# Nanobody mutations at the interface with Rnk

Target, the RNA polymerase-binding protein Rnk from Cytophagales: MNTLIISRLDYQRLQQWIGRAKTDFNFSNNQTNEILRTVNEATLLDPADMPADVVTMNSRVRLTYPESNHTLEVQLVYPELANIEKKRISIFAPLAVAILGCRQGTLTKMNTPNGTVTIKIEEVIYQPEAAGHMAL

Starting nanobody (VHH): QVQLVESGGGLVQPGGSLRLSCAASGSGFTIFAMGWYRQAPGEQRESVASMDESGTTKYADSVKGRFTISRDNAKNTVALQMNSLKPEDTAVYYCHALVLSDKGLDEYWGQGTQVTVSS

The site comprised Rnk strands and loops bearing Y65, H70 and L72, a region around I84, E85 and K87, helical P94 and L95, and the stretch from M110 to I119. Initially, binder F32 in CDR1 lay against target Y65 and L72, CDR2 hydrogen-bonded to target H70, and the CDR3 leucines covered nonpolar patches.

All structures were predicted, and each outcome reflects computed scoring of the interface rather than a measurement. Numbering is sequential along each chain, with no antibody scheme, and residues below belong to the binder unless assigned to the target.

## 1. M51S+G104L+D106H

M51S+G104L+D106H ranked lower than the starting design and was dropped. D106 had hydrogen-bonded to target T112, while M51 and G104 only grazed the surface. The variant could not be placed reliably, leaving its contacts unknown and the responsible mutation unidentified.

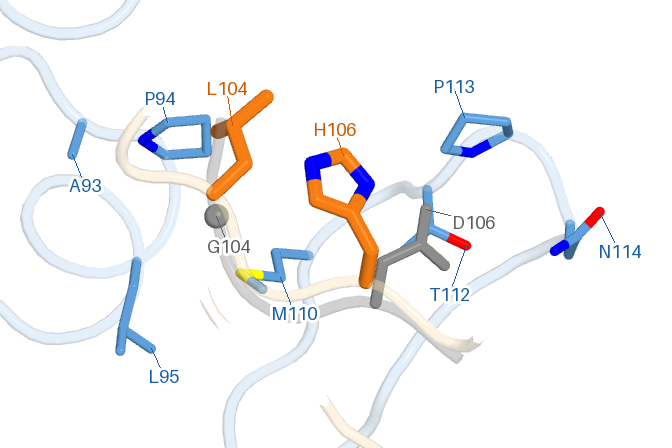
G104L and D106H overlaid on the earlier pose near target P94, M110 and T112, with old side chains gray, new ones orange and target residues blue. Here and below, any dashes link polar atoms that lie close in one sampled model; only those that persist from model to model count as bonds in the text.

## 2. D52Y+L105F

The predicted effect of D52Y+L105F was negative. D52 had hydrogen-bonded to target H70 and the T71 backbone, and L105 had rested against target M110 and I119. No dependable pose emerged; either aromatic ring may have been too bulky for its place.

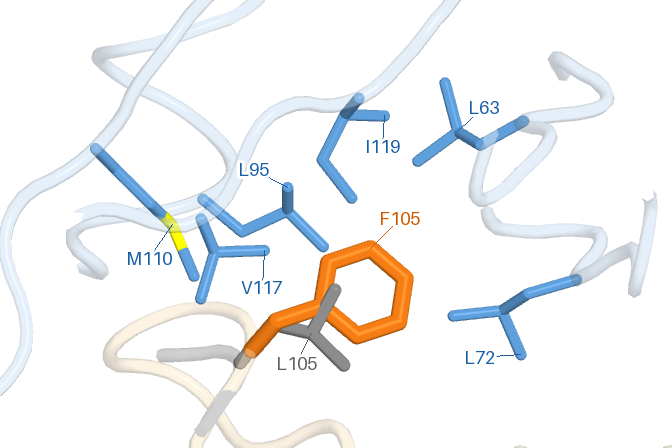
L105F overlaid on the earlier pose, with target M110, V117 and I119.

## 3. G104R

G104R alone was inferior by the score. The glycine had lightly touched target P94, L95 and M110, and with arginine the binding mode became uncertain. A long, charged side chain probably suits this nonpolar patch poorly, or the loop may need glycine's backbone freedom.

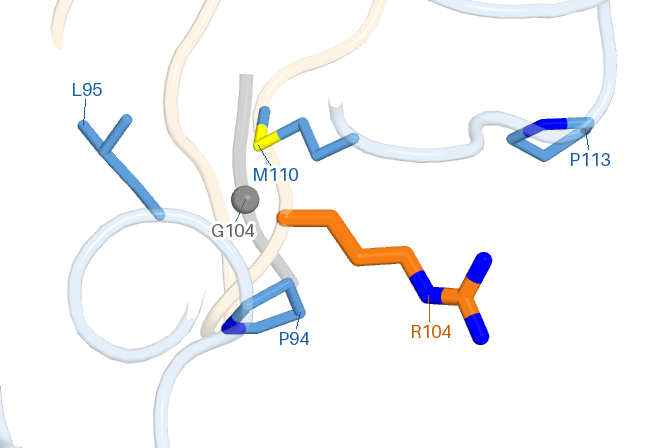
G104R on the earlier pose, beside target P94, L95 and M110.

## 4. D52E+L100M+D102S

D52E+L100M+D102S ranked lower, so the starting sequence remained the working design. L100 had nestled among target L72, I84 and I89, whereas D102 was peripheral. Glutamate preserves the charge at 52 but reaches farther, possibly disturbing the bond to target H70. Without a trustworthy pose, the cause stayed unresolved.

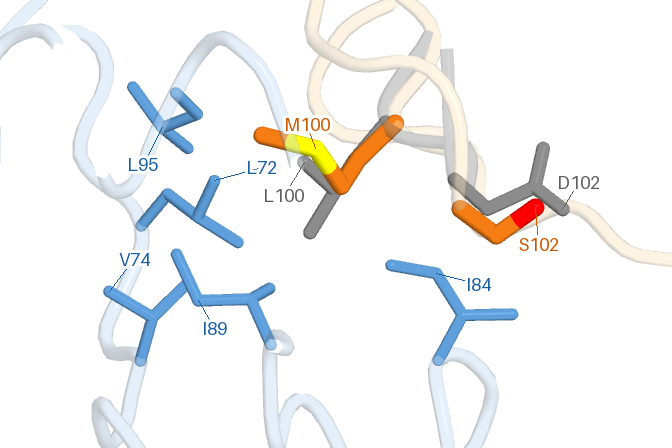
L100M and D102S on the earlier pose, with target L72, I84 and I89.

## 5. G28S+T30I+D106L

G28S+T30I+D106L was superior by the score and became the working design. I30 settled against target E85, which threonine had only brushed. L106 gave up the hydrogen bond to target T112 but lay against both T112 and N114 in that loop. Position 28 lost its backbone bond to target E85. Added packing may have outweighed the lost bonds, although no mutation was tested separately.

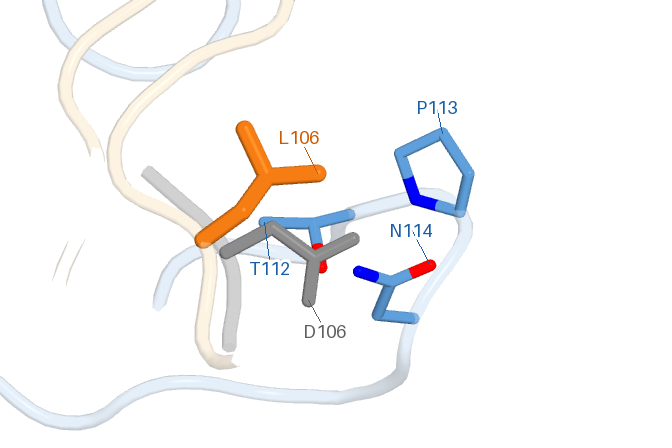
D106L beside target T112, P113 and N114.

## 6. G104R

On the new working design, G104R had a strongly negative predicted effect. Glycine still sat at the edge of target P94, L95 and M110, and the arginine variant again lacked a reliable placement. The mutations from step 5 had evidently not made it tolerable.

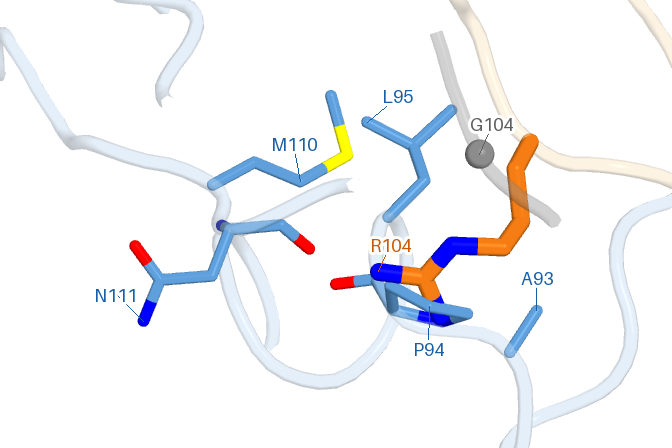
G104R superimposed on the earlier pose near target P94, L95 and M110.

## 7. E107N

E107N ranked higher and was carried forward. E107 had hydrogen-bonded to target Y65 and, through its backbone, to target N114, but it also lay close to the like-charged target E67. Neutral asparagine made no persistent contact, suggesting that relief of repulsion was worth more than those bonds. Elsewhere, the S28 backbone bonded to target E85, L100 reached target L95, and K103 met target P113.

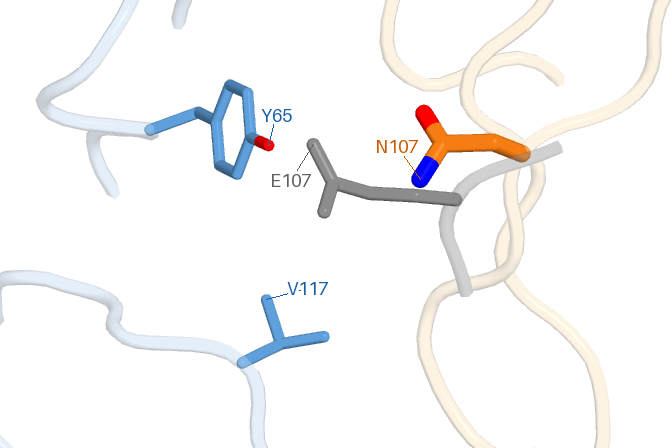
E107N with target Y65 and V117.

## 8. F29R+L106P

F29R+L106P was far inferior to the working design by the score. R29 formed a salt bridge with target E85, which phenylalanine had only skimmed, and P106 touched target T112 as well as N114. However, S28 lost its bond to target E85, and I30 left target L72 and E85. The salt bridge may have come at the expense of CDR1 packing, or proline may have strained CDR3.

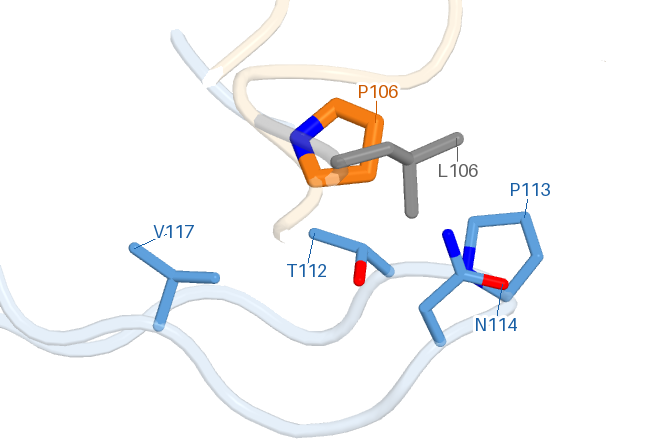
L106P beside target T112, P113, N114 and V117.

## 9. S28I+S101Y+K103F

With S28I+S101Y+K103F, the design ranked far lower. Beforehand, the S28 backbone had bonded to target E85, S101 had grazed target I84, and K103 had leaned on target P113. The larger, more hydrophobic replacements yielded no credible pose, so contacts could not explain the loss.

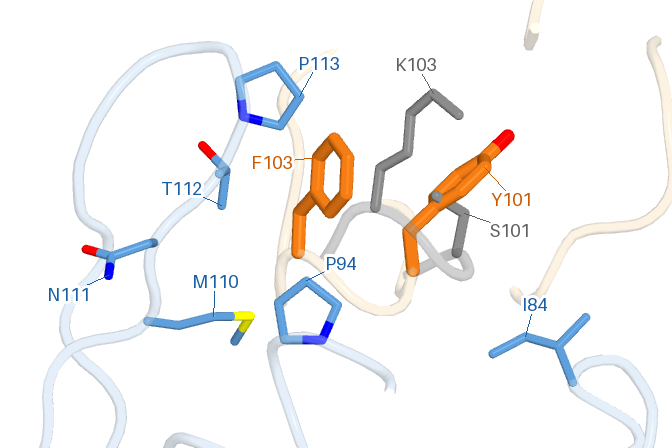
K103F and S101Y on the earlier pose, with target I84, P94 and P113.

## 10. T56V+S101G+D102S

T56V+S101G+D102S had a negative predicted effect. Positions 56 and 101 stayed marginally in touch with target H70 and I84, respectively, while 102 lost its faint contact with target A93 and P94. Other residues gained hydrophobic packing, but the S28 bond to target E85 disappeared, as did packing by S50 and K103. These mixed changes offered no clear explanation.

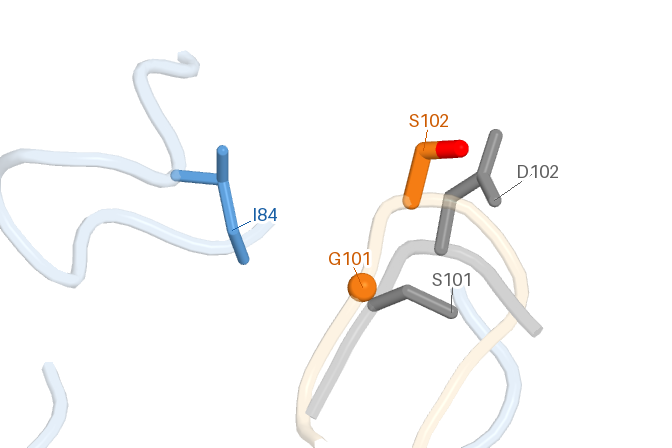
D102S and S101G near target I84.

## 11. G104R

G104R, now in the background containing N107, ranked far lower. Glycine had bordered target P94, M110 and T112, and its replacement once more left the pose undefined. The same direction in three backgrounds suggested that even a residue with little contact can be tightly constrained by space or loop shape.

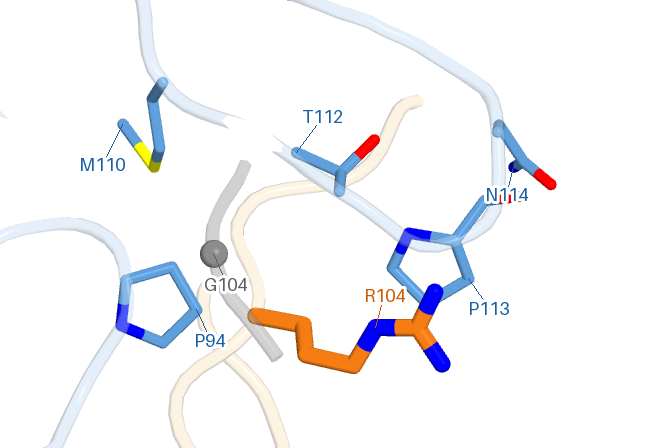
G104R overlaid on the earlier pose beside target P94, M110 and T112.

## 12. D52M+D102T+L105F

By the score, D52M+D102T+L105F was far inferior. Methionine could not reproduce aspartate's hydrogen bonding at target H70 and T71, and phenylalanine replaced a leucine fitted against target M110 and V117. D102 had made little contact. As in step 2, a larger residue at 52 accompanied L105F and no reliable complex resulted, so their effects remained confounded.

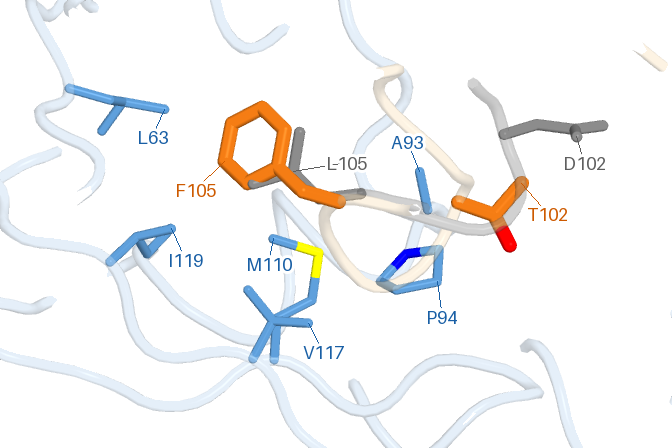
L105F and D102T on the earlier pose, with target P94, M110 and V117.

## 13. S28I+F29W+F32H

The predicted effect of S28I+F29W+F32H was strongly negative. F32 had spanned target L63, Y65, H70, T71 and L72. Histidine hydrogen-bonded to the target T71 backbone but retained packing only with target L72. I28 lost the bond to target E85, W29 remained peripheral, and I30 and D52 also lost contacts. A smaller, more polar ring at 32 plausibly contributed by covering less of the strands.

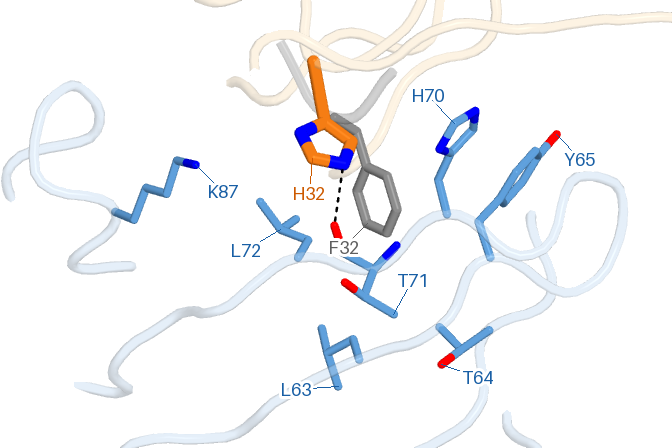
F32H among target L63, Y65, H70, T71 and L72.

## 14. K58R+S101Y

K58R+S101Y ranked far below the working design. Arginine stayed against target S68 but lacked lysine's hydrogen bond to the target E67 backbone, so equal charge did not preserve the interaction. Y101, like serine, merely brushed target I84. Packing of S50 with target H70 and K103 with target P113 also vanished, although these modest changes did not fully explain so large a drop.

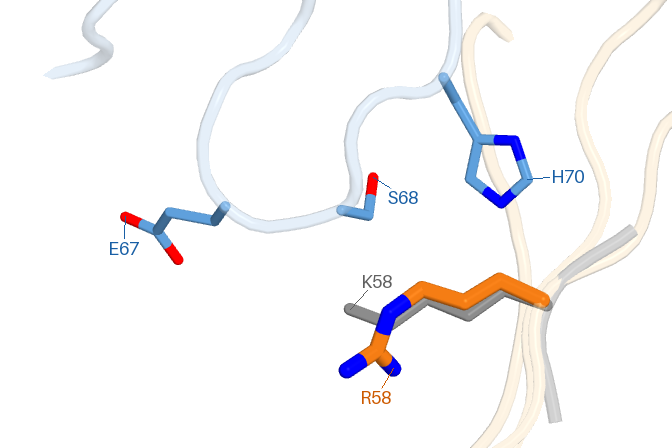
K58R beside target E67, S68 and H70.

## 15. F32Q+L105F+L106H

F32Q+L105F+L106H proved far inferior by the score. It altered the broad F32 contact around target Y65 and L72, the L105 contact with target M110 and V117, and the L106 contact with target N114. The resulting pose was uncertain. Loss of the aromatic ring at 32 was a plausible contributor, consistent with step 13.

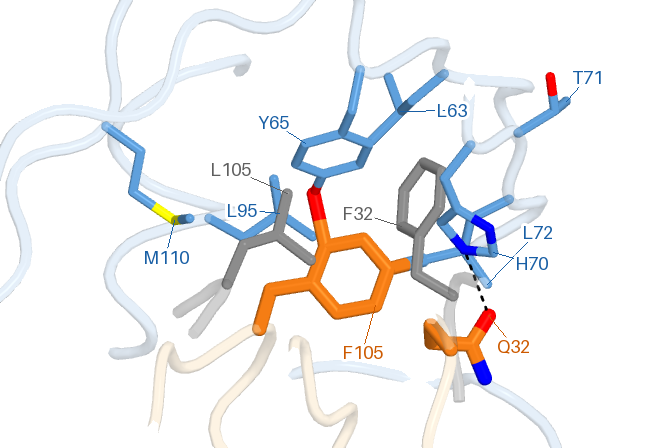
F32Q and L105F with target Y65, L72, L95 and M110.

## 16. D52G+L106D

D52G+L106D ranked far higher and became the working design. L106 had simply rested on target N114; the restored aspartate hydrogen-bonded to target T112 and N114, including the latter's backbone, a good chemical match for this polar loop. G52 gave up the bond to target T71 but bonded to target H70 through its own backbone.

Nearby, T56 gained a hydrogen bond to target H70, framework Y37 gained one to target E67, and I30 reached target I84. The S28 bond was lost, along with F32 and S50 packing against target H70. Removing the side chain at 52 may have let CDR2 settle differently, but neither mutation could be credited alone.

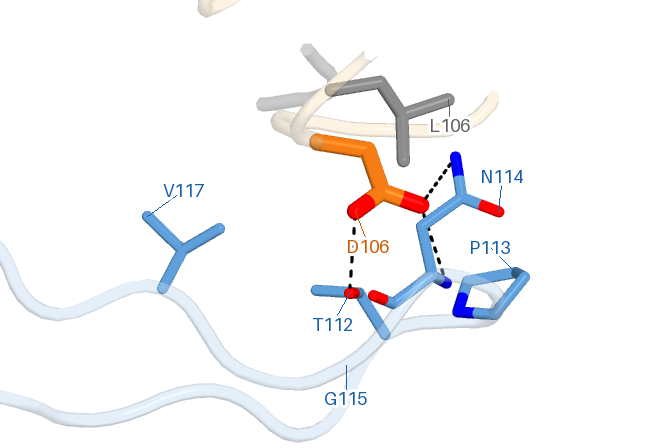
L106D beside target T112, P113, N114 and G115.

## 17. I30L+F32I+Y108F

I30L+F32I+Y108F had a large negative predicted effect. I32 kept target L72 but lost target L63, T64, Y65 and T71. L30 retained target I84 while exchanging target L72 and E85 for K87, and position 108 stayed marginal. Hydrophobicity alone was apparently insufficient in CDR1, where a flat ring can cover surface that a short, branched chain cannot.

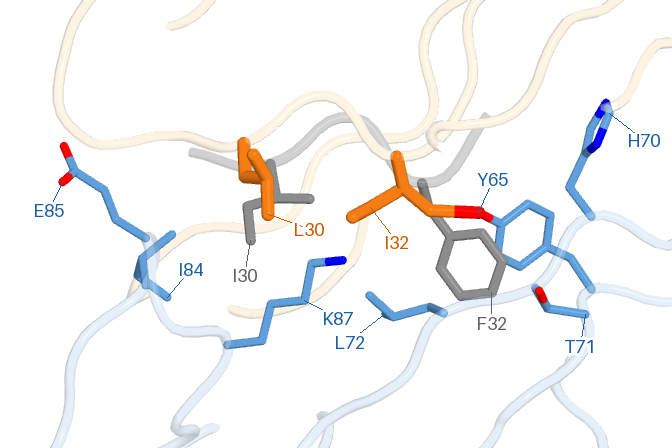
F32I and I30L with target Y65, L72, I84 and K87.

## 18. L100G

L100G ranked far lower and was not retained. Leucine had lain against target I89 and L95, whereas glycine only grazed target I84. Hydrogen bonds from Y37 to target E67 and from N107 to the target T116 backbone also disappeared, suggesting that this hydrophobic anchor helped position the wider interface.

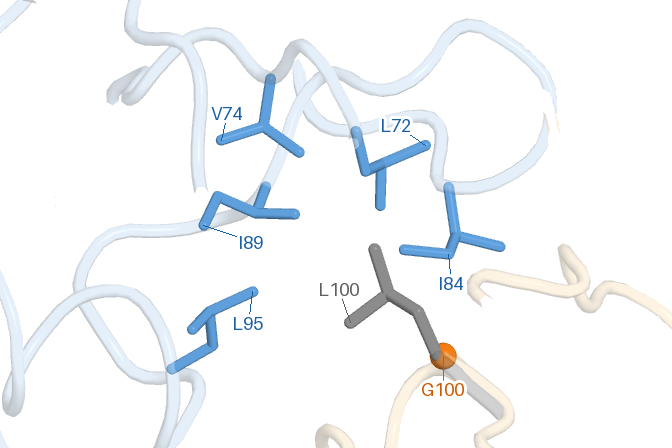
L100G among target L72, V74, I84, I89 and L95.

## Final design and preferences of the site

The best design came from step 16 and ranked far higher than the start. It carried G28S+T30I+D52G+E107N, with position 106 returned to its original aspartate.

Final sequence: QVQLVESGGGLVQPGGSLRLSCAASGSSFIIFAMGWYRQAPGEQRESVASMGESGTTKYADSVKGRFTISRDNAKNTVALQMNSLKPEDTAVYYCHALVLSDKGLDNYWGQGTQVTVSS

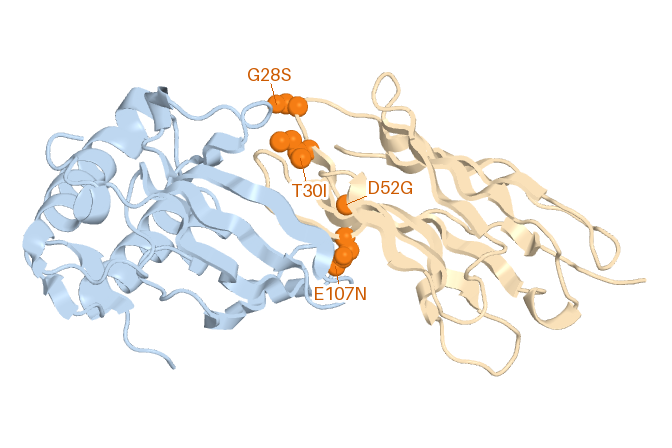
The final complex, with the target pale blue, the binder pale orange and side chains that differ from the start as orange spheres.

The predictions favored well-fitted hydrophobic side chains at the center: phenylalanine at 32 across target Y65 and L72, isoleucine at 30 beside target L72 and I84, and leucine at 100 against target I89 and L95. L98 and L105 extended this packing over target Y65, M110 and V117. Of these, only L100 was tested alone.

Around that core, they favored polar partners: S50, the G52 backbone and T56 for target H70, and D106 for target T112 and N114. The best design also paired E53 with target K87, and Y37 and K58 with target E67. Single mutations supported glycine at 104 and neutral asparagine at 107, which finally bonded to target N114 and T116.

The predictions most directly disfavored arginine at 104, glutamate at 107 near target E67, and removal of the L100 side chain. On the weaker evidence of combined mutations, they also argued against larger residues at 52, phenylalanine at 105, tyrosine at 101, and polar or smaller replacements for F32.